# Side-chain changes in a minibinder against a DSBA-like domain

The starting design is a 66-residue minibinder that meets its target, a DSBA-like thioredoxin domain-containing protein from Gammaproteobacteria, through two helices and the loop between them.

Target sequence: MVKVHYFYDPMCGWCYGATSLVEVLAAHPDIDITMHAGGMIERRPMNDSFKAMAREHDAHIAAMTGQVFSQAYKARLGSEQSIILDSLVTSQAVATMQQRYGLGIDMLKAVQHAHFYLALDVSVQKVLTEIANQLLPTSQNIELFSNAVDIKQHITQSHDLMNQWMVQGFPTFIIEHQGLEHRIEHNRYYNNTTMWQAHLDQIIHQIHERNVDAQIYNDID

Starting design: GLKEVLQKMLKQGPLFWKGFKMNEFLDMIDMLEEVIDKFENGELSEDEAEELTQKIEKMFNEMFAQ

Computed backbone of the complex, before any changes:
């Protein structure tokens, strides 16, 4: 098992564009994902300038990744409708679902889908709670935000690691094995999950070869 | 003018969409839009608006520049 640190933000369009890459990571039998919320945007409304930038930028992300930003979402960006961005409450929901149920990746995907496709207001705790309830095997009315993860402490810890590993944006993937870390460059794989899988398998194979070599050395002694 | 400075800062947007100091970037955009609104409403003189804009540009360059 190798550890992959995933630095993410639920409000980040590139993280939404990276959904297929994250799915390959999550399905990989030799990878253990640790999620680090970055706290990209404290609760704020989108002004008209920001909405215009988001529309243009999201079109670029869609072209690069094949990810779908729905017409409903794009219509919100082109309207005077208030759109609230809140990386803290959304990340708290994701981190809490990961801590309680191991469903952090599933929750992140559902929150991203709700925001970028269903055009729902994911800044609202009730909306996030309904999303979380739908991910559980039985319909439960969980209290998602009762005893939830201390998201400010979680984000502080993420920022400490980002400073240590010189991570400056989202998504970022850092592979860690035996105290060594290095960034997995993902940009060239956005629209090519077959090559992404092959790249990950090559990295895993190289790590296993180092372990075999270390074991052979220790056996001789 | 003021609107040109705003547009120049917004063209830096691709650097920030990956999350690097996004809160700080958006705060500076908000400040500049407030200066523009006050100038257009007659609440600021041209000299006052230019001075505030230069302060915002200096903060931006110090935070994000080489």
């Amino acid at each position: 098992m190798v550890k992959v640190h995933y630095f993410y933000d639920p409000m980040c369009g590139w993280c939404y564009g990276a959904t297929s890459l994250v799915e390959v990571l999550a399905a990989h039998p030799d990878i253990d994902i640790t999620m680090h919320a970055g706290g990209m945007i404290e609760r704020r409304p989108m002004n008209d300038s920001f909405k215009a930038m988001a529309r243009e930028h999201d079109a670029h992300i869609a072209a690069m990744t094949g990810q779908v930003f729905s017409q409903a979402y794009k219509a919100r960006l082109g309207s005077e409708q208030s759109i609230i961005l809140d990386s803290l409450v959304t990340s708290q929901a994701v981190a809490t679902m990961q801590q309680r149920y191991g469903l952090g990746i599933d929750m992140l995907k559902a929150v991203q889908h709700a925001h970028f496709y269903l055009a729902l207001d994911v800044s609202v705790q009730k909306v996030l709670t309904e999303i979380a309830n739908q991910l559980l095997p039985t319909s439960q009315n969980i209290e998602l935000f009762s005893n939830a993860v201390d998201i400010k402490q979680h984000i502080t810890q993420s920022h400490d690691l980002m400073n240590q590993w010189m991570v400056q944006g989202f998504p970022t993937f850092i592979i860690e094995h035996q105290g060594l870390e290095h960034r997995i460059e993902h940009n060239r794989y956005y629209n090519n999950t077959t090559m992404w899988q092959a790249h990950l398998d090559q990295i895993i194979h190289q790590i296993h070869e180092r372990n075999v070599d270390a074991q052979i050395y220790n056996d001789i002694d | 003018g003021l609107k040109e400075v705003l547009q120049k800062m917004l063209k830096q947007g691709p650097l920030f969409w990956k999350g690097f100091k996004m809160n700080e970037f958006l705060d500076m955009i908000d400040m500049l839009e407030e200066v523009i609104d006050k100038f257009e409403n007659g609440e600021l003189s041209e000299d006052e608006a230019e001075e505030l804009t230069q302060k915002i540009e200096k903060m931006f360059n110090e935070m994000f520049a080489q």

The binder's loop rests Trp17 against target Phe50 and His57, and Lys18 against target Trp14. Its second helix runs past target Met40, Ile41 and Glu42, then forms salt bridges from Asp27 and Asp30 to target Arg44. Each candidate is built from, and compared with, the best design so far, called the working design. All structures, and all judgements of whether a change strengthens, weakens or maintains binding, come from computation rather than measurement.

## 1. Positions 18 and 26

The candidate changes Lys18 to Val and Leu26 to Trp. Lys18 lies against target Trp14 and makes a backbone hydrogen bond with target Phe170; Leu26 contacts target Arg44 and Phe50. The calculation disfavors the pair and finds no reliable binding arrangement. Valine may be too short, or tryptophan too bulky.

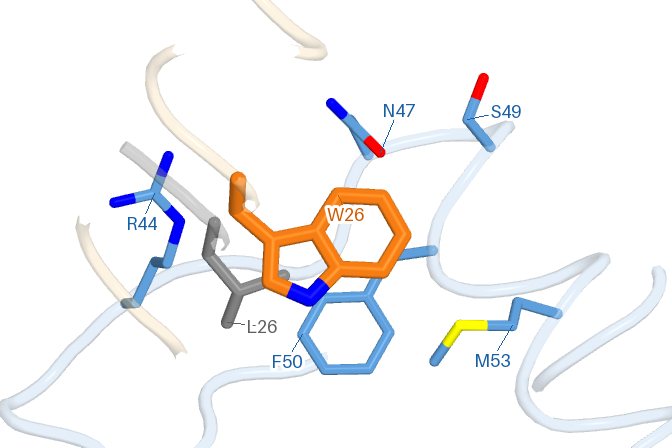
Leu26 to Trp near target Arg44 and Phe50, with the old side chain gray, the new one orange and target residues blue. Dashes in these pictures mark polar contacts in a single prediction; the text follows the consensus of the predictions, so the two can differ.

## 2. Positions 10, 23 and 30

The changes are Leu10 to Met, Asn23 to Arg and Asp30 to Asn. Leu10 touches target Ser49, Asn23 sits at target Ile41 and Glu42, and Asp30 binds target Arg44 and Asn47. The modelled interface deteriorates, leaving the binder's placement uncertain. Adding positive charge and removing negative charge near target Arg44 are both plausible causes.

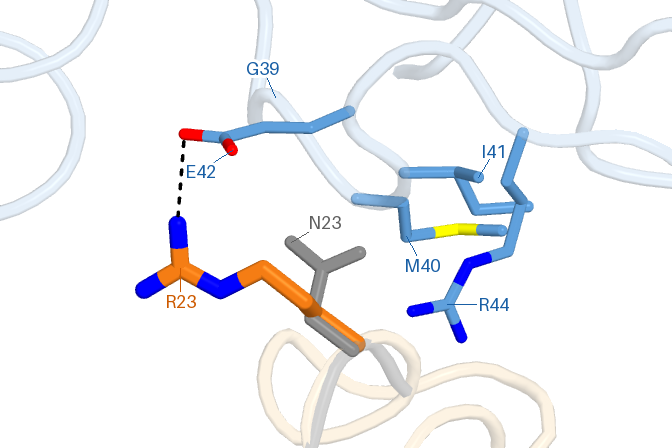
Asn23 to Arg beside target Ile41, Glu42 and Arg44.

## 3. Positions 19, 22 and 26

This candidate changes Gly19 to Met, Met22 to Tyr and Leu26 to Tyr. Gly19 only grazes the target, Met22 covers target Met40 and Ile41, and Leu26 meets target Arg44 and Phe50. The combination is expected to hurt, and no dependable complex emerges. These larger side chains may together overcrowd the interface.

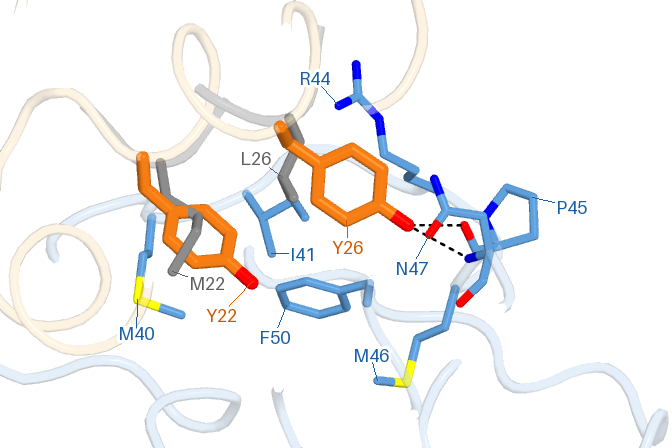
Leu26 to Tyr and Met22 to Tyr among target Met40, Ile41, Arg44 and Phe50.

## 4. Positions 4 and 33

Here the changes are Glu4 to Phe and Glu33 to Asp. Glu4 has no lasting target contact, while Glu33 hydrogen-bonds to target Asn47 and Ser49. Predicted binding is essentially unchanged. Phe4 also stays clear, the shorter Asp33 keeps the same partners, and binder Phe20 gains contact with target His159. The working design is retained.

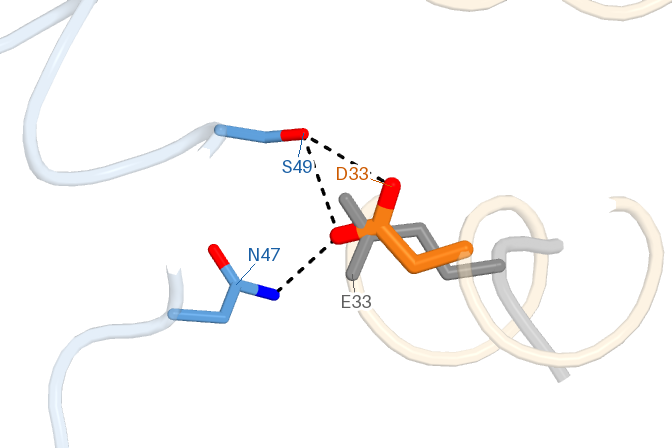
Glu33 to Asp beside target Asn47 and Ser49.

## 5. Positions 20, 23 and 33

The candidate changes Phe20 to Met, Asn23 to His and Glu33 to Ala. The old residues contact target Gln168, target Ile41 and Glu42, and target Asn47 and Ser49, respectively. The set is disfavored, with no trustworthy pose. Alanine cannot make the side-chain hydrogen bonds, and histidine may fit poorly where asparagine bonded to the target backbone.

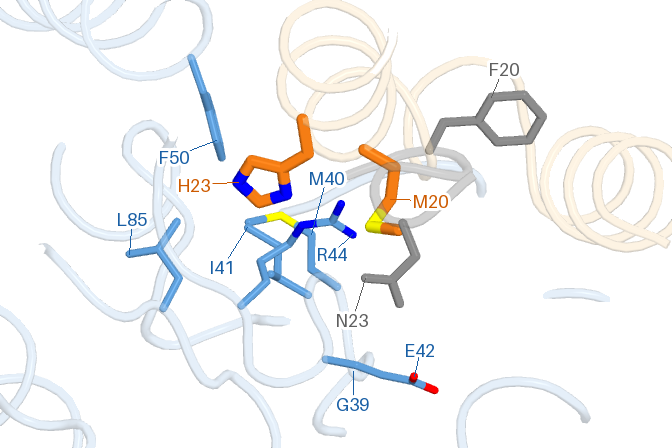
Asn23 to His and Phe20 to Met, laid onto the earlier design's pose, with target Met40, Ile41, Glu42 and Arg44.

## 6. Positions 19 and 33

The changes are Gly19 to Arg and Glu33 to Ala. Gly19 brushes target Met40, Gln168 and Phe170, and Glu33 bonds to target Asn47 and Ser49. The pair is expected to hurt, and the binder cannot be placed with confidence. A long side chain at position 19 may be unwelcome, though the lost polar group at 33 could equally be responsible.

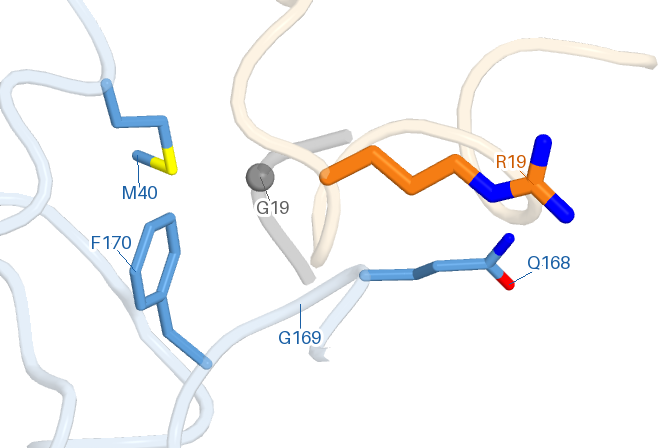
Gly19 to Arg near target Met40, Gln168 and Phe170.

## 7. Positions 20 and 26

This candidate changes Phe20 to Leu and Leu26 to Phe. Phe20 leans on target Gln168, and Leu26 on target Arg44 and Phe50. The calculation rates it about level with the working design, which stays. Leu20 reaches target His159, Met162 and Phe170, and Phe26 adds target Ile41 and Leu85, but binder Met22 loses Ile41. Gains and losses may cancel.

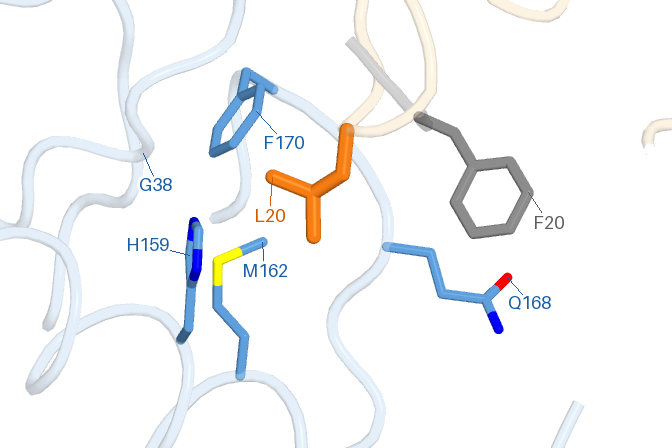
Phe20 to Leu among target His159, Met162 and Phe170.

## 8. Positions 19 and 23

Here the changes are Gly19 to Thr and Asn23 to Asp. Gly19 is hardly in contact, while Asn23 touches target Ile41 and hydrogen-bonds to the backbone of target Glu42. The modelled interface improves, and both changes enter the working design.

Thr19 rests on target Gln168. Asp23 keeps the Glu42 bond and adds a salt bridge and a backbone hydrogen bond with target Arg44. Binder Met22 gains target Phe50, although Leu10 loses target Ser49 and Glu33 loses target Asn47. An acid of asparagine's size plausibly suits the nearby arginine, but the threonine may share the credit.

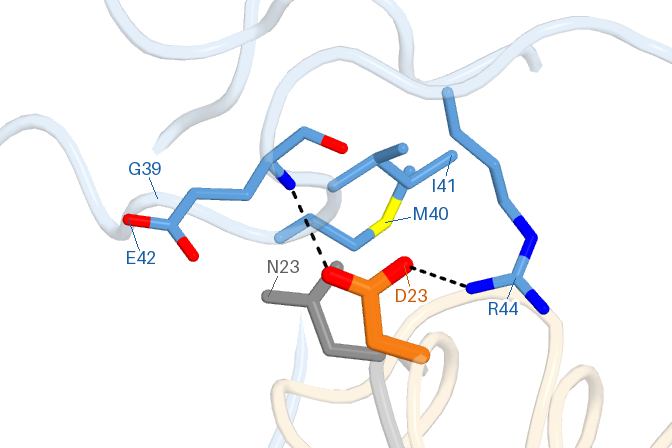
Asn23 to Asp beside target Ile41, Glu42 and Arg44.

## 9. Positions 13 and 23

The candidate changes Gly13 to His and Asp23 to Ser. Gly13 skims target His57, and Asp23 engages target Ile41, Glu42 and Arg44. The calculation disfavors the result. His13 finds no steady partner, and Ser23 keeps hydrogen bonds to the target loop but gives up the salt bridge and the Ile41 contact. Those losses may outweigh new contacts made by binder Leu6, Phe16 and Trp17.

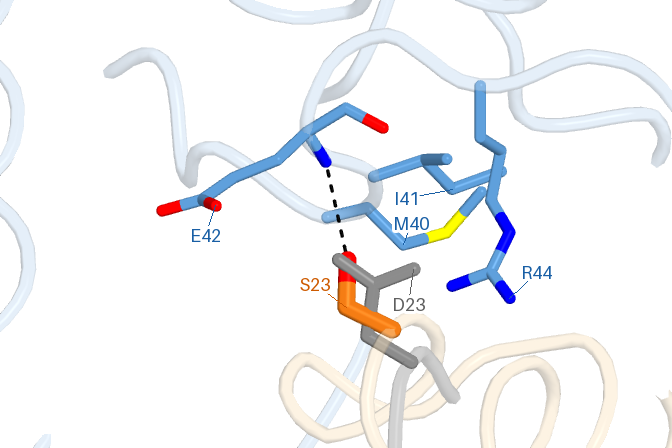
Asp23 to Ser beside target Met40, Glu42 and Arg44.

## 10. Positions 14 and 20

The changes are Pro14 to Tyr and Phe20 to Leu. In the current model, binder Pro14 touches target His57, and Phe20 touches target Met162, Gln168 and Phe170. The pair is expected to help and is carried forward.

Tyr14 stays against His57, Leu20 settles among target His159, Met162 and Phe170, and binder Glu33 regains its bond to target Asn47. Tyrosine may offer the histidine a broader surface, and leucine may fit its hydrophobic surroundings better. Since Leu20 also appeared in the neutral candidate 7, its own contribution is uncertain.

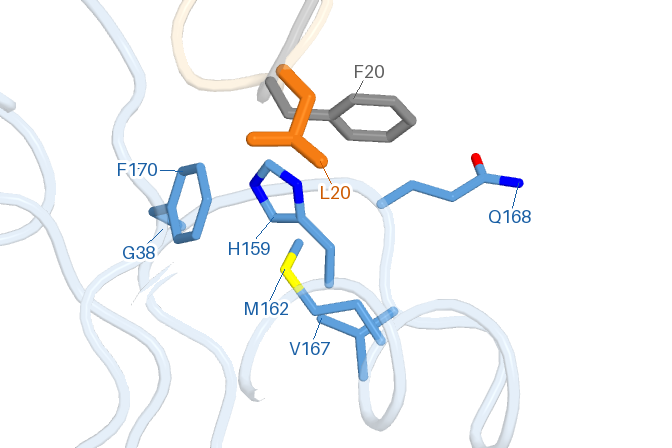
Phe20 to Leu with target His159, Met162, Gln168 and Phe170.

## 11. Positions 17, 29 and 33

This candidate changes Trp17 to Asn, Ile29 to Asn and Glu33 to Leu. Trp17 now spans target Phe50, Met53, Ala54 and His57; Ile29 grazes target Ser49, and Glu33 bonds to target Asn47 and Ser49. The modelled interface deteriorates sharply.

Asn17 only brushes target Trp14 and Phe170, and Leu33 makes no hydrogen bonds. Asn29 bonds to Ser49, and binder Phe16 moves against Met53 and His57, without making up the deficit. Losing the large indole ring is the likeliest cause.

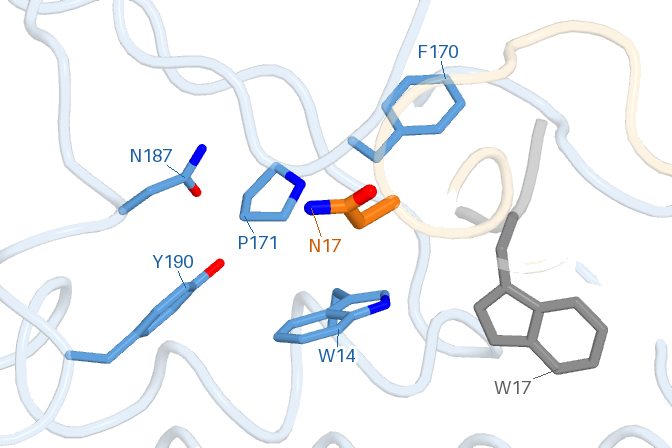
Trp17 to Asn near target Trp14 and Phe170, with the old binder laid onto the new pose.

## 12. Positions 10, 12 and 33

Here the changes are Leu10 to Ile, Gln12 to Glu and Glu33 to Lys. Leu10 now lies on target Met53, Gln12 has no persistent contact, and Glu33 bonds to target Asn47 and Ser49. The calculation favors the candidate, which becomes the working design. Ile10 keeps Met53, Glu12 remains unengaged, and Lys33 bonds to Ser49 alone. These contacts do not explain the gain.

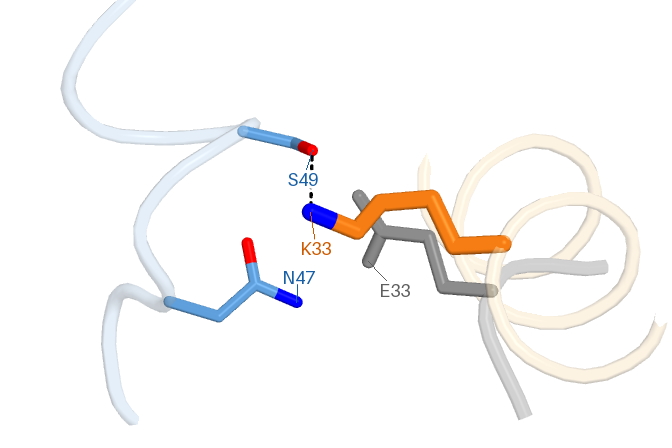
Glu33 to Lys beside target Asn47 and Ser49.

## 13. Positions 9 and 16

The candidate changes Met9 to Ile and Phe16 to Leu, in the first helix, where neither old residue steadily touches the target. The pair is expected to hurt. The replacements also stay out of contact, while binder Lys33 adds packing against target Ser49. The interface offers no explanation, though the binder's own packing could be disturbed.

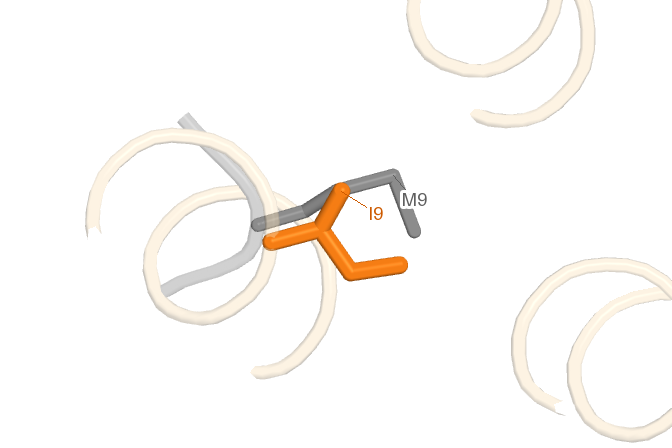
Met9 to Ile, with no target residue close enough to draw.

## 14. Positions 18 and 26

The changes are Lys18 to Met and Leu26 to Ile. Lys18 contacts target Trp14 and Phe170, and Leu26 contacts target Arg44 and Phe50. The modelled interface deteriorates. Yet both replacements keep those partners, and Met18 adds target Cys12 and Met40. Binder Lys33 trades its hydrogen bond with target Ser49 for simple packing, which might contribute, but the cause is unclear.

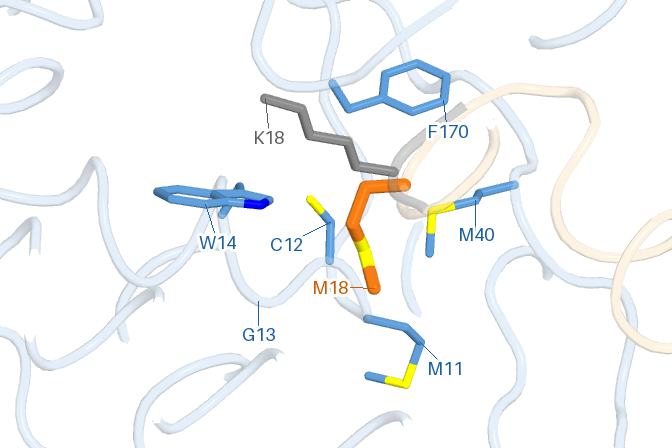
Lys18 to Met among target Cys12, Trp14, Met40 and Phe170.

## 15. Positions 17, 26 and 33

This candidate changes Trp17 to Gly, Leu26 to Met and Lys33 to His. Trp17 covers target Phe50, Met53, Ala54 and His57, Leu26 meets target Arg44 and Phe50, and Lys33 bonds to target Ser49. The calculation strongly disfavors the set and yields no credible complex. As in candidate 11, removing the tryptophan is the leading suspect, although it is again accompanied by other changes.

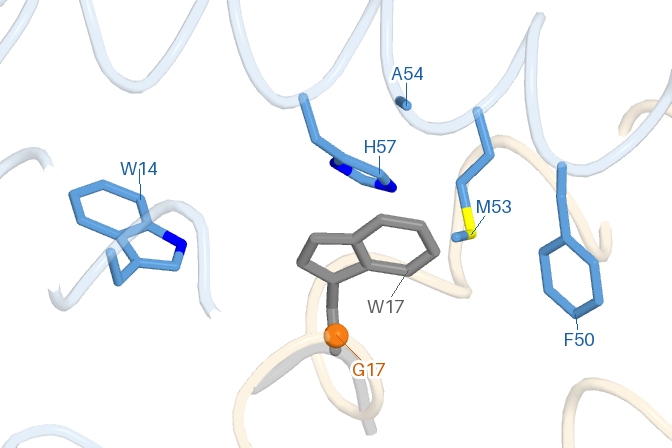
Trp17 to Gly beside target Phe50, Met53, Ala54 and His57.

## 16. Positions 18, 22 and 26

Here the changes are Lys18 to Gln, Met22 to Glu and Leu26 to Phe. Lys18 sits at target Trp14 and Phe170, Met22 among target Met40, Ile41 and Phe50, and Leu26 at target Arg44 and Phe50. The combination is expected to hurt badly, and its pose is unresolved. Phe26 was tolerated in candidate 7, so suspicion falls on the others, especially a glutamate placed among hydrophobic groups.

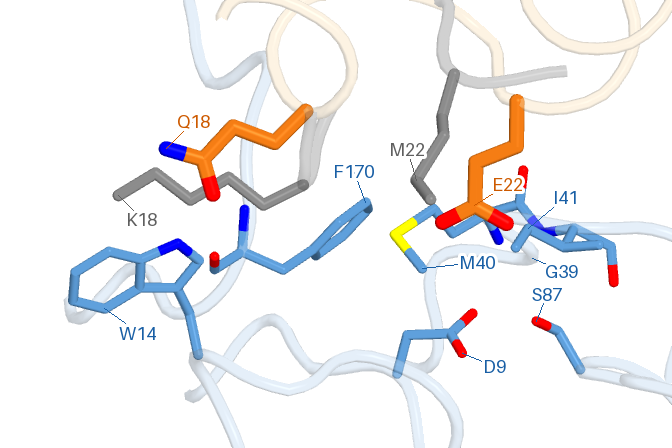
Lys18 to Gln and Met22 to Glu, laid onto the earlier design's pose, with target Trp14, Met40, Ile41 and Phe170.

## The resulting design

Candidate 12 is the best overall, with a confidently modelled interface and far better predicted binding than the start. It carries Ile10, Glu12, Tyr14, Thr19, Leu20, Asp23 and Lys33.

Final design: GLKEVLQKMIKEGYLFWKTLKMDEFLDMIDMLKEVIDKFENGELSEDEAEELTQKIEKMFNEMFAQ

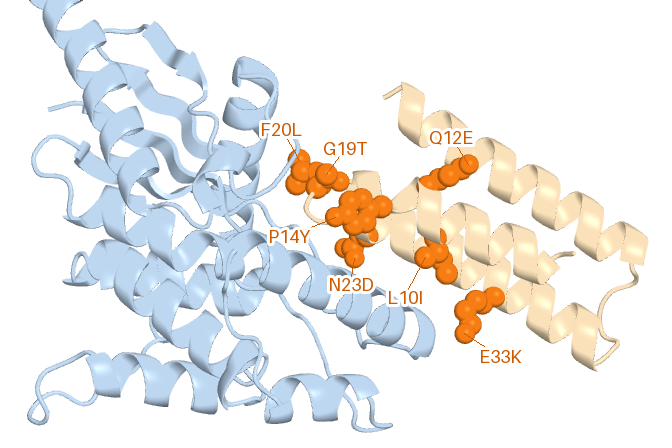
The whole final complex, with the target pale blue, the binder pale orange and side chains that differ from the start as orange spheres.

## What the target asks of a binder

The predictions favor hydrophobic coverage of the target helix bearing Phe50, Met53 and His57, centred on binder Trp17 and supported by Ile10, Tyr14, Phe25 and Leu26. They also favor methionine at binder position 22, against target Met40, Ile41 and Phe50, and accommodate leucine at 20, against target His159, Met162 and Phe170.

Around target Arg44, the preferred designs place acids: binder Asp23, Asp27 and Asp30. Binder Lys18 supplies packing on target Trp14 and a backbone bond to Phe170. Position 19 accepts a compact threonine, and position 33 accepts either charge, in side chains that hydrogen-bond to target Ser49.

Because the changes came in groups, the cautions are inferences. The predictions argue against shrinking Trp17, replacing Lys18, burying charge at 22, removing acids near target Arg44, and using long side chains at 19 or nonpolar ones at 33.